Q: What are the two sequences?

A: The target is ribosomal RNA large subunit methyltransferase H from Yersinia pestis: MKLQLVAVGTKMPDWVQTGFIEYLRRFPKDMPFELAEIPAGKRGKNADIKRILEKEGELMLAAVGKNNRIVTLDIPGTPWETPQLAQQLERWKQDGRDVSLLIGGPEGLAPACKAAAEQSWSLSPLTLPHPLVRVLVAESLYRAWSITTNHPYHRE

The starting binder is a 66-residue minibinder: GKEKVIKELEELAEENPEYKPFFDELIEIEKSAKDAEELDKGIAGASDDAKLMYRFYMALRRALSQ

Folding the sequences together gives this model.
């Protein structure tokens, strides 16, 4: 089973980017975790936010692997803590489809992305900056994985 | 050490101005804590936003210290 993070592009300090990539790289070969980065629309002063959101959503859905399970990152989603997330990983492995996790831009996800999702995951009731979302998703999934395999990482 | 943590939290605050108050909260906790126990207690008493920023920061520290 492959994990695919489909995320609208964002700027972050180099050391933040390095830390994020390190979590992706740590996933085992039988559960690779890959990034599909979507170009962010320009949010100038007079930007048409609705059209930007729709375009970002279109590109996100086009990047989703064929027949992948779609999971959105969204505030109204289910607040999976580490044990529940570990249970979801086992459920996804049993299902056998690859999994695409969708992270929208500053205004969130297009309605089409939400409609395509089978599950929705809430990291926090708070609106978070996009770099934080990427890092927390990657770390949370790695920690959940470490529980399912009894890897030392989760014992902290 | 402590100096590096504070500098990294300050950089995150500058890059994320909407969340600067929460990173500043973490910076004050880090400056005042004498040891790991006081740091843990300080974080436990922090706002939910600051706790989440701390979780983010610690995730990066764990990734980069390998």
């Amino acid at each position: 089973m492959k994990l695919q993070l489909v995320a609208v592009g964002t700027k972050m300090p180099d050391w933040v980017q390095t830390g994020f990539i390190e979590y992706l790289r740590r996933f085992p070969k039988d559960m690779p975790f890959e990034l599909a980065e979507i170009p962010a629309g320009k949010r100038g002063k007079n930007a048409d936010i609705k059209r930007i959101l729709e375009k970002e959503g279109e590109l996100m859905l086009a990047a989703v692997g064929k027949n992948n399970r779609i999971v959105t990152l969204d505030i109204p989603g289910t607040p999976w803590e580490t044990p529940q997330l570990a249970q979801q990983l086992e459920r996804w492995k049993q299902d056998g489809r690859d999994v695409s996790l969708l992270i929208g831009g500053p205004e969130g996800l297009a309605p089409a992305c939400k409609a395509a999702a089978e599950q929705s995951w809430s990291l926090s009731p708070l609106t978070l900056p996009h770099p934080l979302v990427r890092v927390l998703v990657a770390e949370s999934l790695y920690r959940a994985w470490s529980i399912t395999t009894n890897h030392p990482y989760h014992r902290e | 050490g402590k100096e590096k943590v504070i500098k990294e939290l300050e950089e995150l605050a500058e890059e994320n101005p909407e969340y600067k108050p929460f990173f500043d909260e973490l910076i004050e906790i880090e400056k005042s804590a004498k040891d790991a126990e006081e740091l843990d207690k300080g974080i436990a008493g922090a706002s939910d936003d600051a706790k989440l920023m701390y979780r983010f920061y610690m995730a990066l520290r764990r990734a980069l210290s390998q």

Q: Where does it sit?

A: Mainly its first and fourth helices meet a site formed by the target's Lys11 to Arg26, Leu123 to Arg143, and Tyr153 and Glu156. All structures and binding changes here are computed, not measured.

Q: Binder Asp35, in a loop, has no steady target contact. Could D35S boost binding?

A: No, predicted binding stays level. Serine makes no steady contact either, and Asp35 stays.

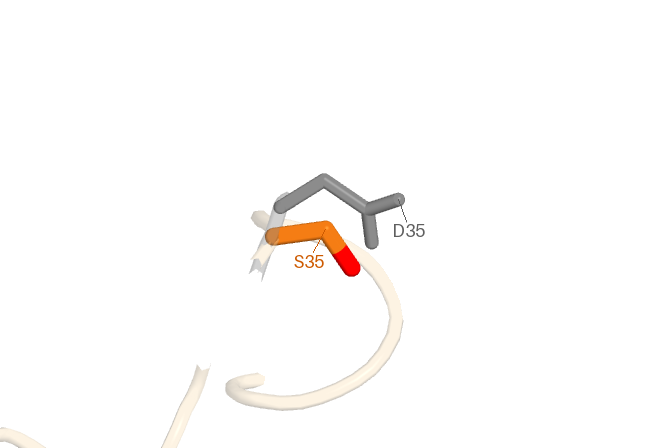
D35S, with no target residue near enough to draw; close-ups show old side chains gray, new ones orange and target residues blue. Throughout, dashed lines are the polar contacts of just the one model drawn; the text counts only contacts that most of the models share.

Q: In helix 1, Glu11 touches target Pro13 and hydrogen-bonds to Trp15. In helix 4, Ala59 meets target Tyr23 and Glu139. Might the E11W, A59V variant bind more poorly?

A: Yes, far poorer binding is expected, with no reliable pose. A lost hydrogen bond or crowding by valine could be responsible.

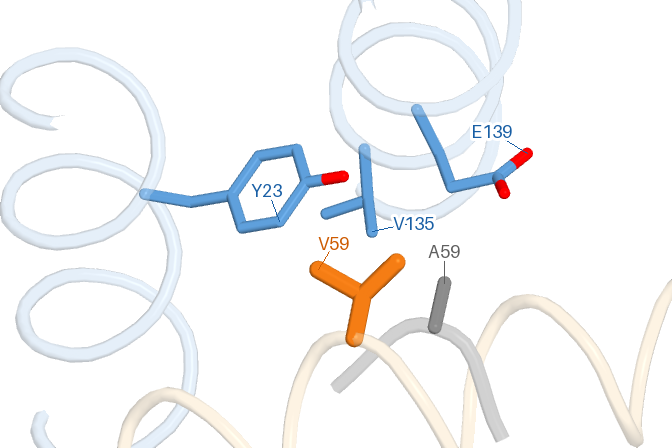
A59V with target Tyr23, Val135 and Glu139.

Q: Helix 4's Asp49 rests on target Leu126, and its Tyr57 on target Trp15. What's the verdict on D49I with Y57F?

A: Unfavourable, with much weaker predicted binding and no dependable pose. Both remove polar groups, but the contacts don't explain so large a drop.

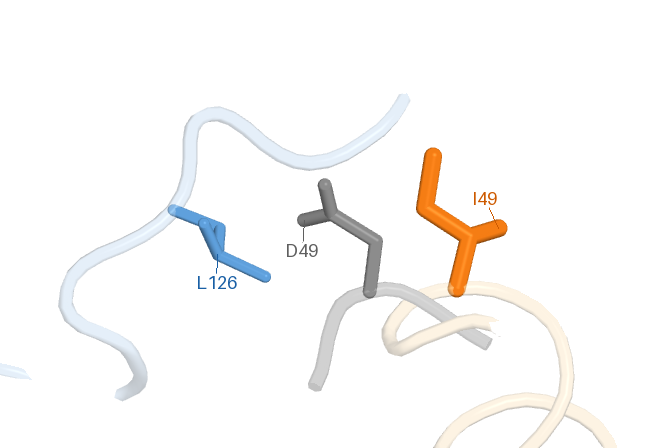
D49I with target Leu126.

Q: Also in helix 4, Leu60 packs against target Trp15, Val16, Gly19 and Val135, while Arg62 reaches target Arg26, Tyr153 and Glu156. Is the binder improved by L60W with R62Y?

A: It appears not; predicted binding worsens sharply and the pose becomes uncertain. Tryptophan may be too large for Leu60's space, though R62Y could share the blame.

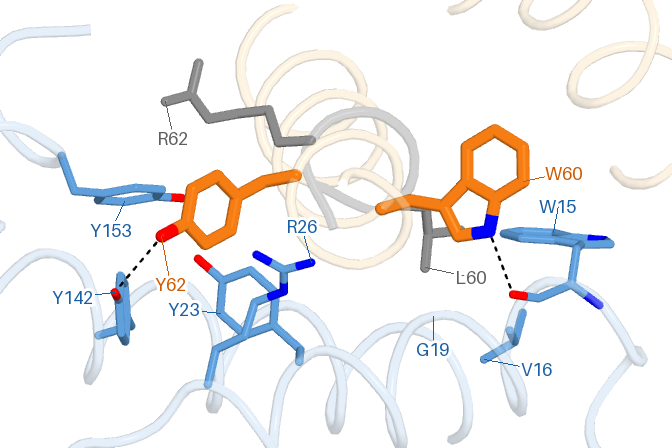
L60W and R62Y with target Trp15, Val16, Gly19, Tyr23, Arg26, Tyr142 and Tyr153.

Q: Tyr19, in helix 2, lies along target Thr127 to Pro129 and hydrogen-bonds to Thr127's backbone. Could Y19L, with L60F at that four-residue contact, raise predicted affinity?

A: No, the pair is predicted to reduce binding greatly, and no convincing pose emerges. Leucine cannot make tyrosine's hydrogen bond, and a ring at 60 may again be too bulky.

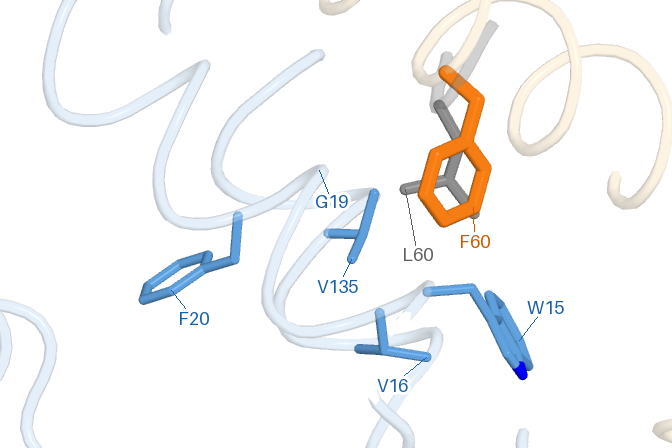
L60F with target Trp15, Val16, Gly19, Phe20 and Val135.

Q: Glu8, in helix 1, touches target Trp15. Might E8N bind more poorly?

A: No; predicted binding is similar. Asparagine keeps the contact, so the charge seems dispensable. The starting binder remains the working design.

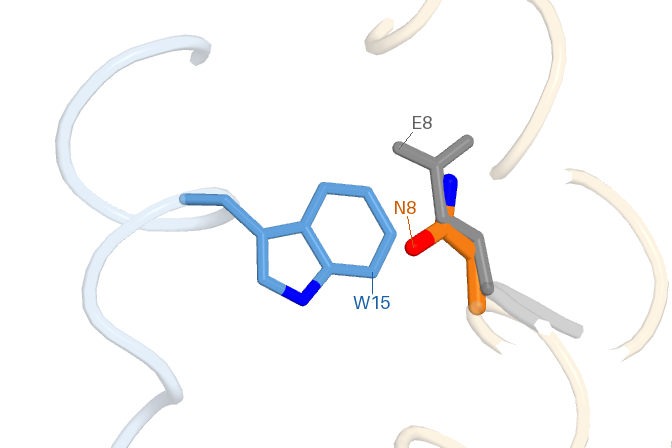
E8N with target Trp15.

Q: Arg55, in helix 4, leans on target Leu136 and hydrogen-bonds to Ser140. What's the verdict on R55P?

A: Strongly unfavourable in the prediction, with no trustworthy pose. Proline cannot make arginine's hydrogen bond and, lacking a backbone NH, probably disrupts the main binding helix.

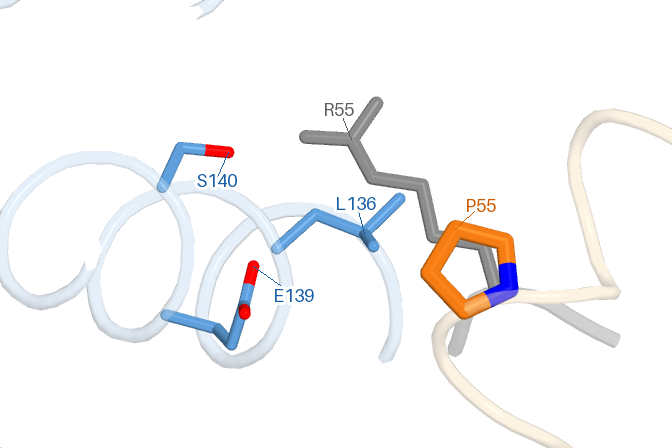
R55P laid onto the earlier pose, with target Leu136, Glu139 and Ser140.

Q: Tyr19 lines the target's Thr127 loop, while helix 3's Asp40 has no steady contact. Is the binder improved by Y19Q with D40A?

A: It appears not; predicted binding hardly changes. Gln19 touches only target Pro129 and Ala40 adds nothing, so tyrosine's extra contacts seem expendable. Neither is kept.

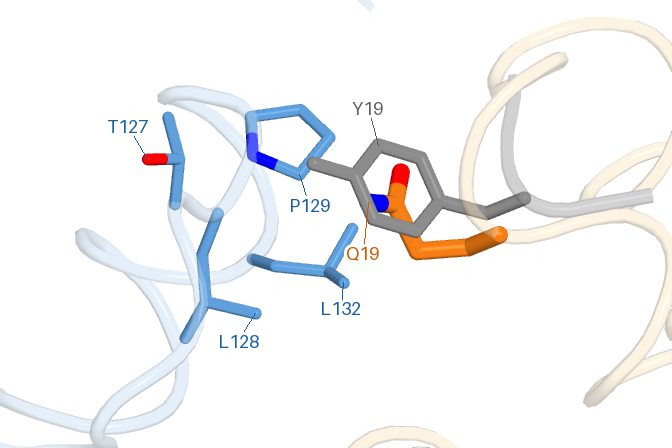
Y19Q with target Thr127, Leu128, Pro129 and Leu132.

Q: Asp49 touches target Leu126, Arg55 meets target Leu136 and Ser140, and terminal Gln66 has no steady partner. Could D49E, R55I and Q66E boost binding?

A: No, they are predicted to reduce it. Glu49 keeps its contact, and salt bridges join Glu66 to target Arg26 and Arg62 to target Glu156. But Glu66 also nears that negative Glu156, and the Ser140 bond goes. Ile55 only grazes target Leu136, which binder Leu52 and Phe56 also leave. These costs may outweigh the bridges.

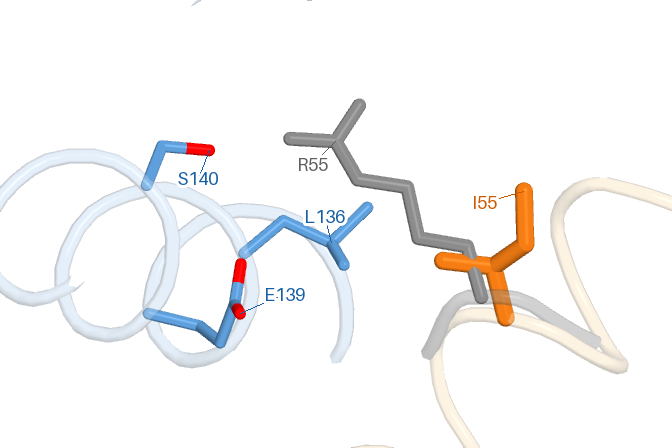
R55I with target Leu136, Glu139 and Ser140.

Q: In helix 4, Leu52 touches target Leu128 and Leu136, Ala59 faces target Tyr23, and Leu60 meets target Trp15 and Val16. Might L52V, A59L and L60G bind more poorly?

A: Yes, far poorer binding is expected, without a credible pose. Leucine may crowd position 59, while glycine removes packing and tends to destabilize helices.

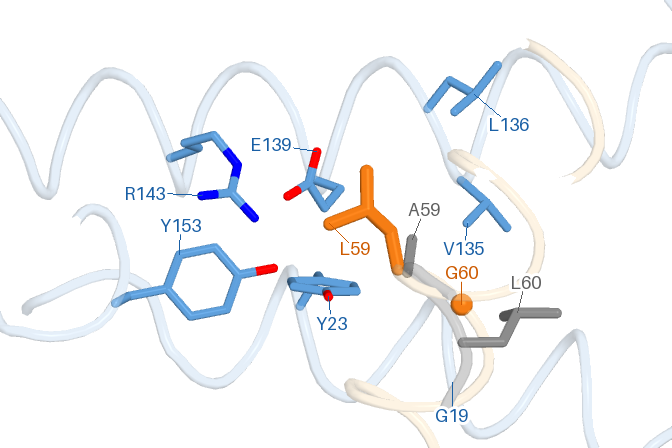
L60G and A59L laid onto the earlier pose, with target Gly19, Tyr23, Val135, Leu136, Glu139, Arg143 and Tyr153.

Q: Helix 1's Glu11 and Glu15 touch target Pro13, with Glu11 also bonding to Trp15. Helix 4's Ala63 nestles against target Gly19, Glu22 and Tyr23. What's the verdict on E11D, E15I and A63R?

A: Unfavourable, with much weaker predicted binding and an unresolved pose. Aspartate may fall short of Trp15, or arginine may not fit alanine's space; the causes can't be separated.

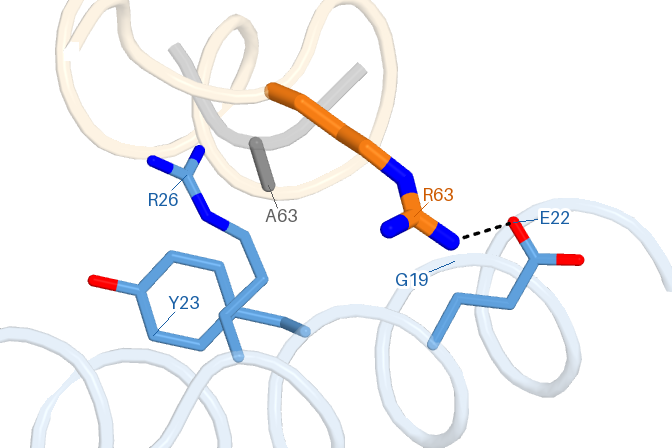
A63R with target Gly19, Glu22, Tyr23 and Arg26.

Q: Glu8 touches target Trp15, and Glu15 only target Pro13. Is the binder improved by E8N with E15F?

A: It appears so in the prediction, and this candidate becomes the working design. Asn8 keeps its contact, while Phe15 spreads across target Lys11, Met12 and Pro13. Binder Leu52 trades target Leu136 for Leu126, which Asp49 leaves. Since E8N alone was neutral, the ring covering this largely nonpolar stretch probably brings the gain.

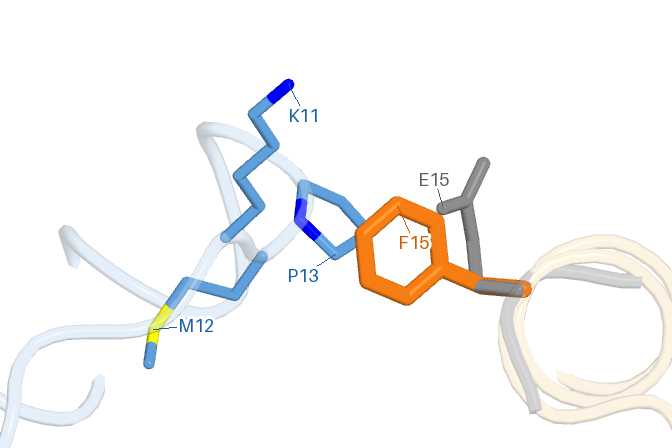
E15F with target Lys11, Met12 and Pro13.

Q: Leu60 started out against target Trp15, Val16, Gly19 and Val135, and is still there. Could L60V boost predicted affinity?

A: Yes, it is expected to, and it is carried forward. Val60 touches only target Trp15 and Val16. Binder Leu52 gains target Ser124, and Tyr19's hydrogen bond moves from target Thr127's backbone to its side chain. A compact nonpolar residue may let the helix seat better, consistent with the poor candidates containing large rings or glycine here.

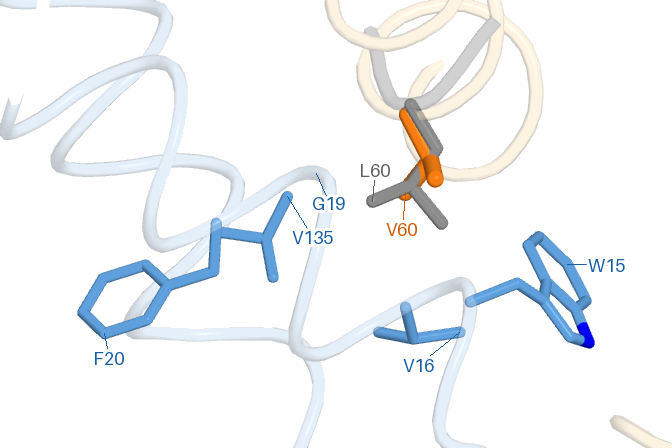
L60V with target Trp15, Val16, Gly19, Phe20 and Val135.

Q: Tyr19 now hydrogen-bonds to target Thr127 and Leu128 and also touches Pro129. Might Y19Q alone bind more poorly?

A: No; binding should be similar by the prediction. Glutamine retains only Pro129, and binder Phe56 loses target Leu136, so these contacts seem to add little. Tyr19 stays.

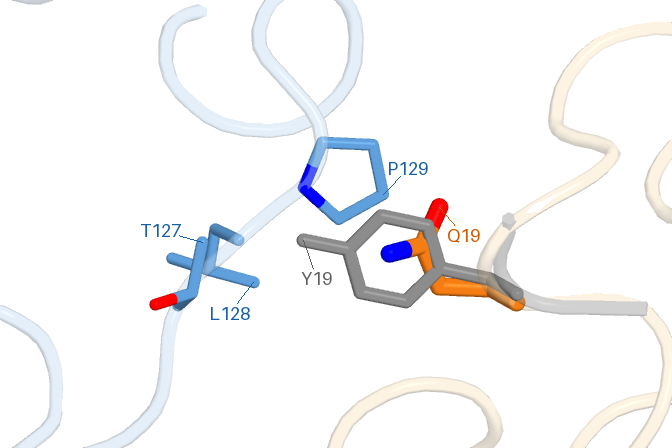
Y19Q with target Thr127, Leu128 and Pro129.

Q: Glu11 hydrogen-bonds to target Trp15, neighbouring Leu12 packs against that ring, and Ala63 sits by target Gly19, Glu22 and Tyr23. What's the verdict on E11K, L12F and A63S?

A: Unfavourable, with far weaker predicted binding and a shifted pose. Lys11 and Phe12 touch target Trp15, but position 11's hydrogen bond is gone. Ser63 instead bonds to Trp15's backbone and touches Thr18, away from alanine's partners. Binder Phe15 loses target Met12, and Asn16 loses Pro129. The changes probably upset a close fit, though none is isolated.

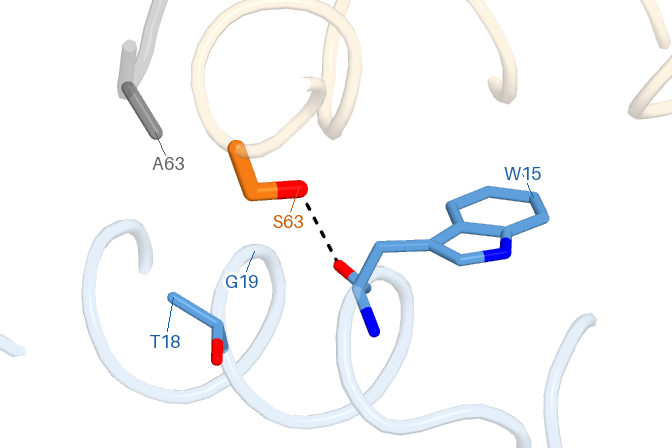
A63S with target Trp15, Thr18 and Gly19, the old binder laid onto the new pose.

Q: Ser65, ending helix 4, has no steady target contact. Is the binder improved by S65N?

A: It appears not; the prediction is essentially unchanged. Asparagine finds no partner either, so Ser65 stays.

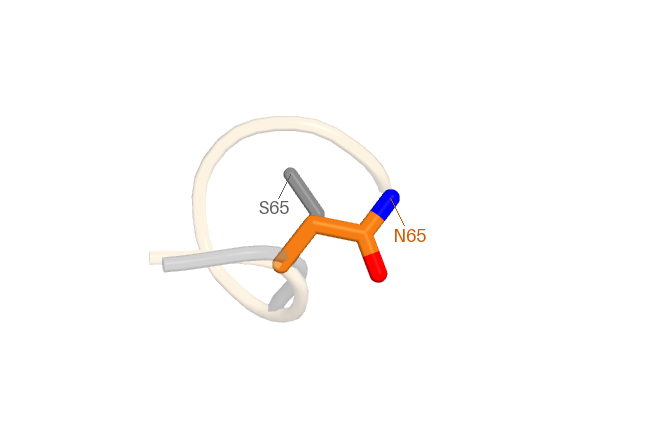
S65N, with no target residue near enough to draw.

Q: Asn8 touches target Trp15, loop residue Asn16 touches target Pro129, and helix 4's Arg61 has no steady contact. Could N8E, N16F and R61M boost binding?

A: Yes, predicted binding improves, and all enter the working design. Phe16 covers target Pro129, Pro131 and Leu132, and Met61 joins Glu8 on target Trp15. Binder Glu11 gains packing on Trp15, and Arg62 gains contacts with target Tyr153 and Glu156, while Tyr19 loses its Thr127 bond. Burying more nonpolar surface plausibly helps, but the credit can't be divided.

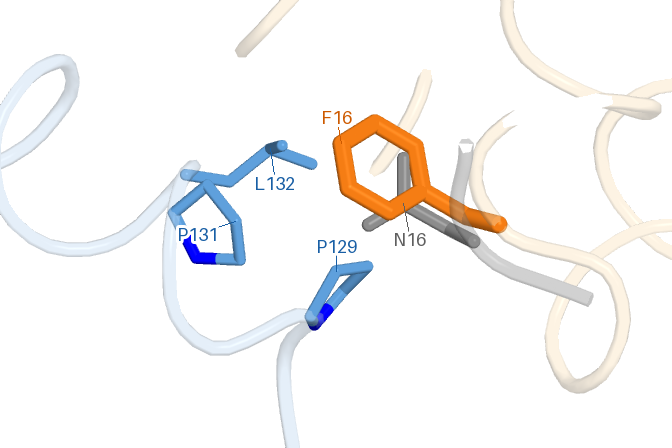
N16F with target Pro129, Pro131 and Leu132.

Q: Helix 1's Lys4 and Lys7 have no steady contacts, and Glu8 touches target Trp15. Might K4R, K7R and E8N bind more poorly?

A: No; predicted binding is similar. Neither arginine engages the target, and Asn8 again preserves the contact. None is kept.

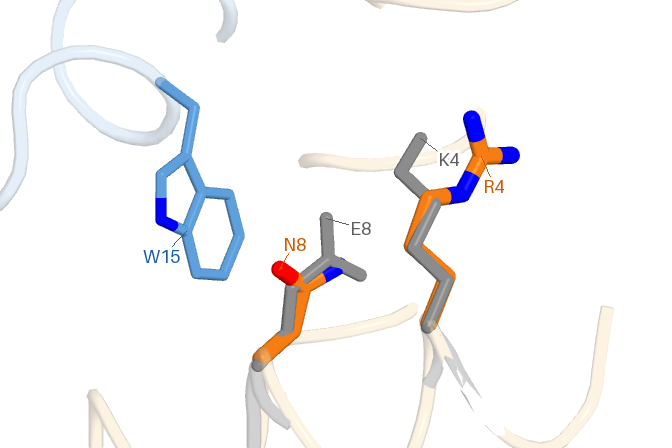
E8N and K4R with target Trp15.

Q: Which design comes out best?

A: The one carrying E15F, N16F, L60V and R61M, with Glu8 restored. It has a confidently modelled interface and is predicted to bind far better than the start.

Its sequence is: GKEKVIKELEELAEFFPEYKPFFDELIEIEKSAKDAEELDKGIAGASDDAKLMYRFYMAVMRALSQ

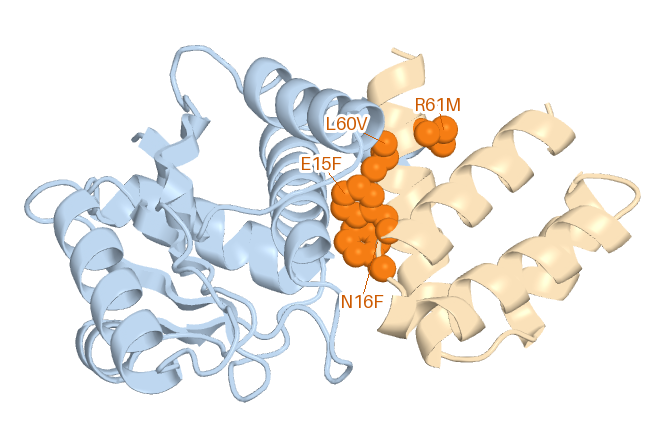
The final complex, target pale blue and binder pale orange, with side chains that differ from the start as orange spheres.

Q: What does this target want from a binder?

A: The predictions favor nonpolar cover on its nonpolar patches: binder Phe15 over target Lys11 to Pro13, Phe16 over target Pro129, Pro131 and Leu132, and Leu12, Tyr57, Val60, Met61 and Leu64 around target Trp15. Binder Leu52 and Phe56 supply further hydrophobic packing.

They favor a compact nonpolar residue at binder position 60. Keeping alanines at 59 and 63 and the hydrogen bonds of Glu11 and Arg55 also looks prudent, although that evidence comes mostly from combined replacements. Position 8 accepts glutamate or asparagine, 19 accepts tyrosine or glutamine, and changes away from the interface gain nothing by themselves. The predictions argue against proline or glycine within helix 4, large rings at 60, and trading established packing for salt bridges at the edge.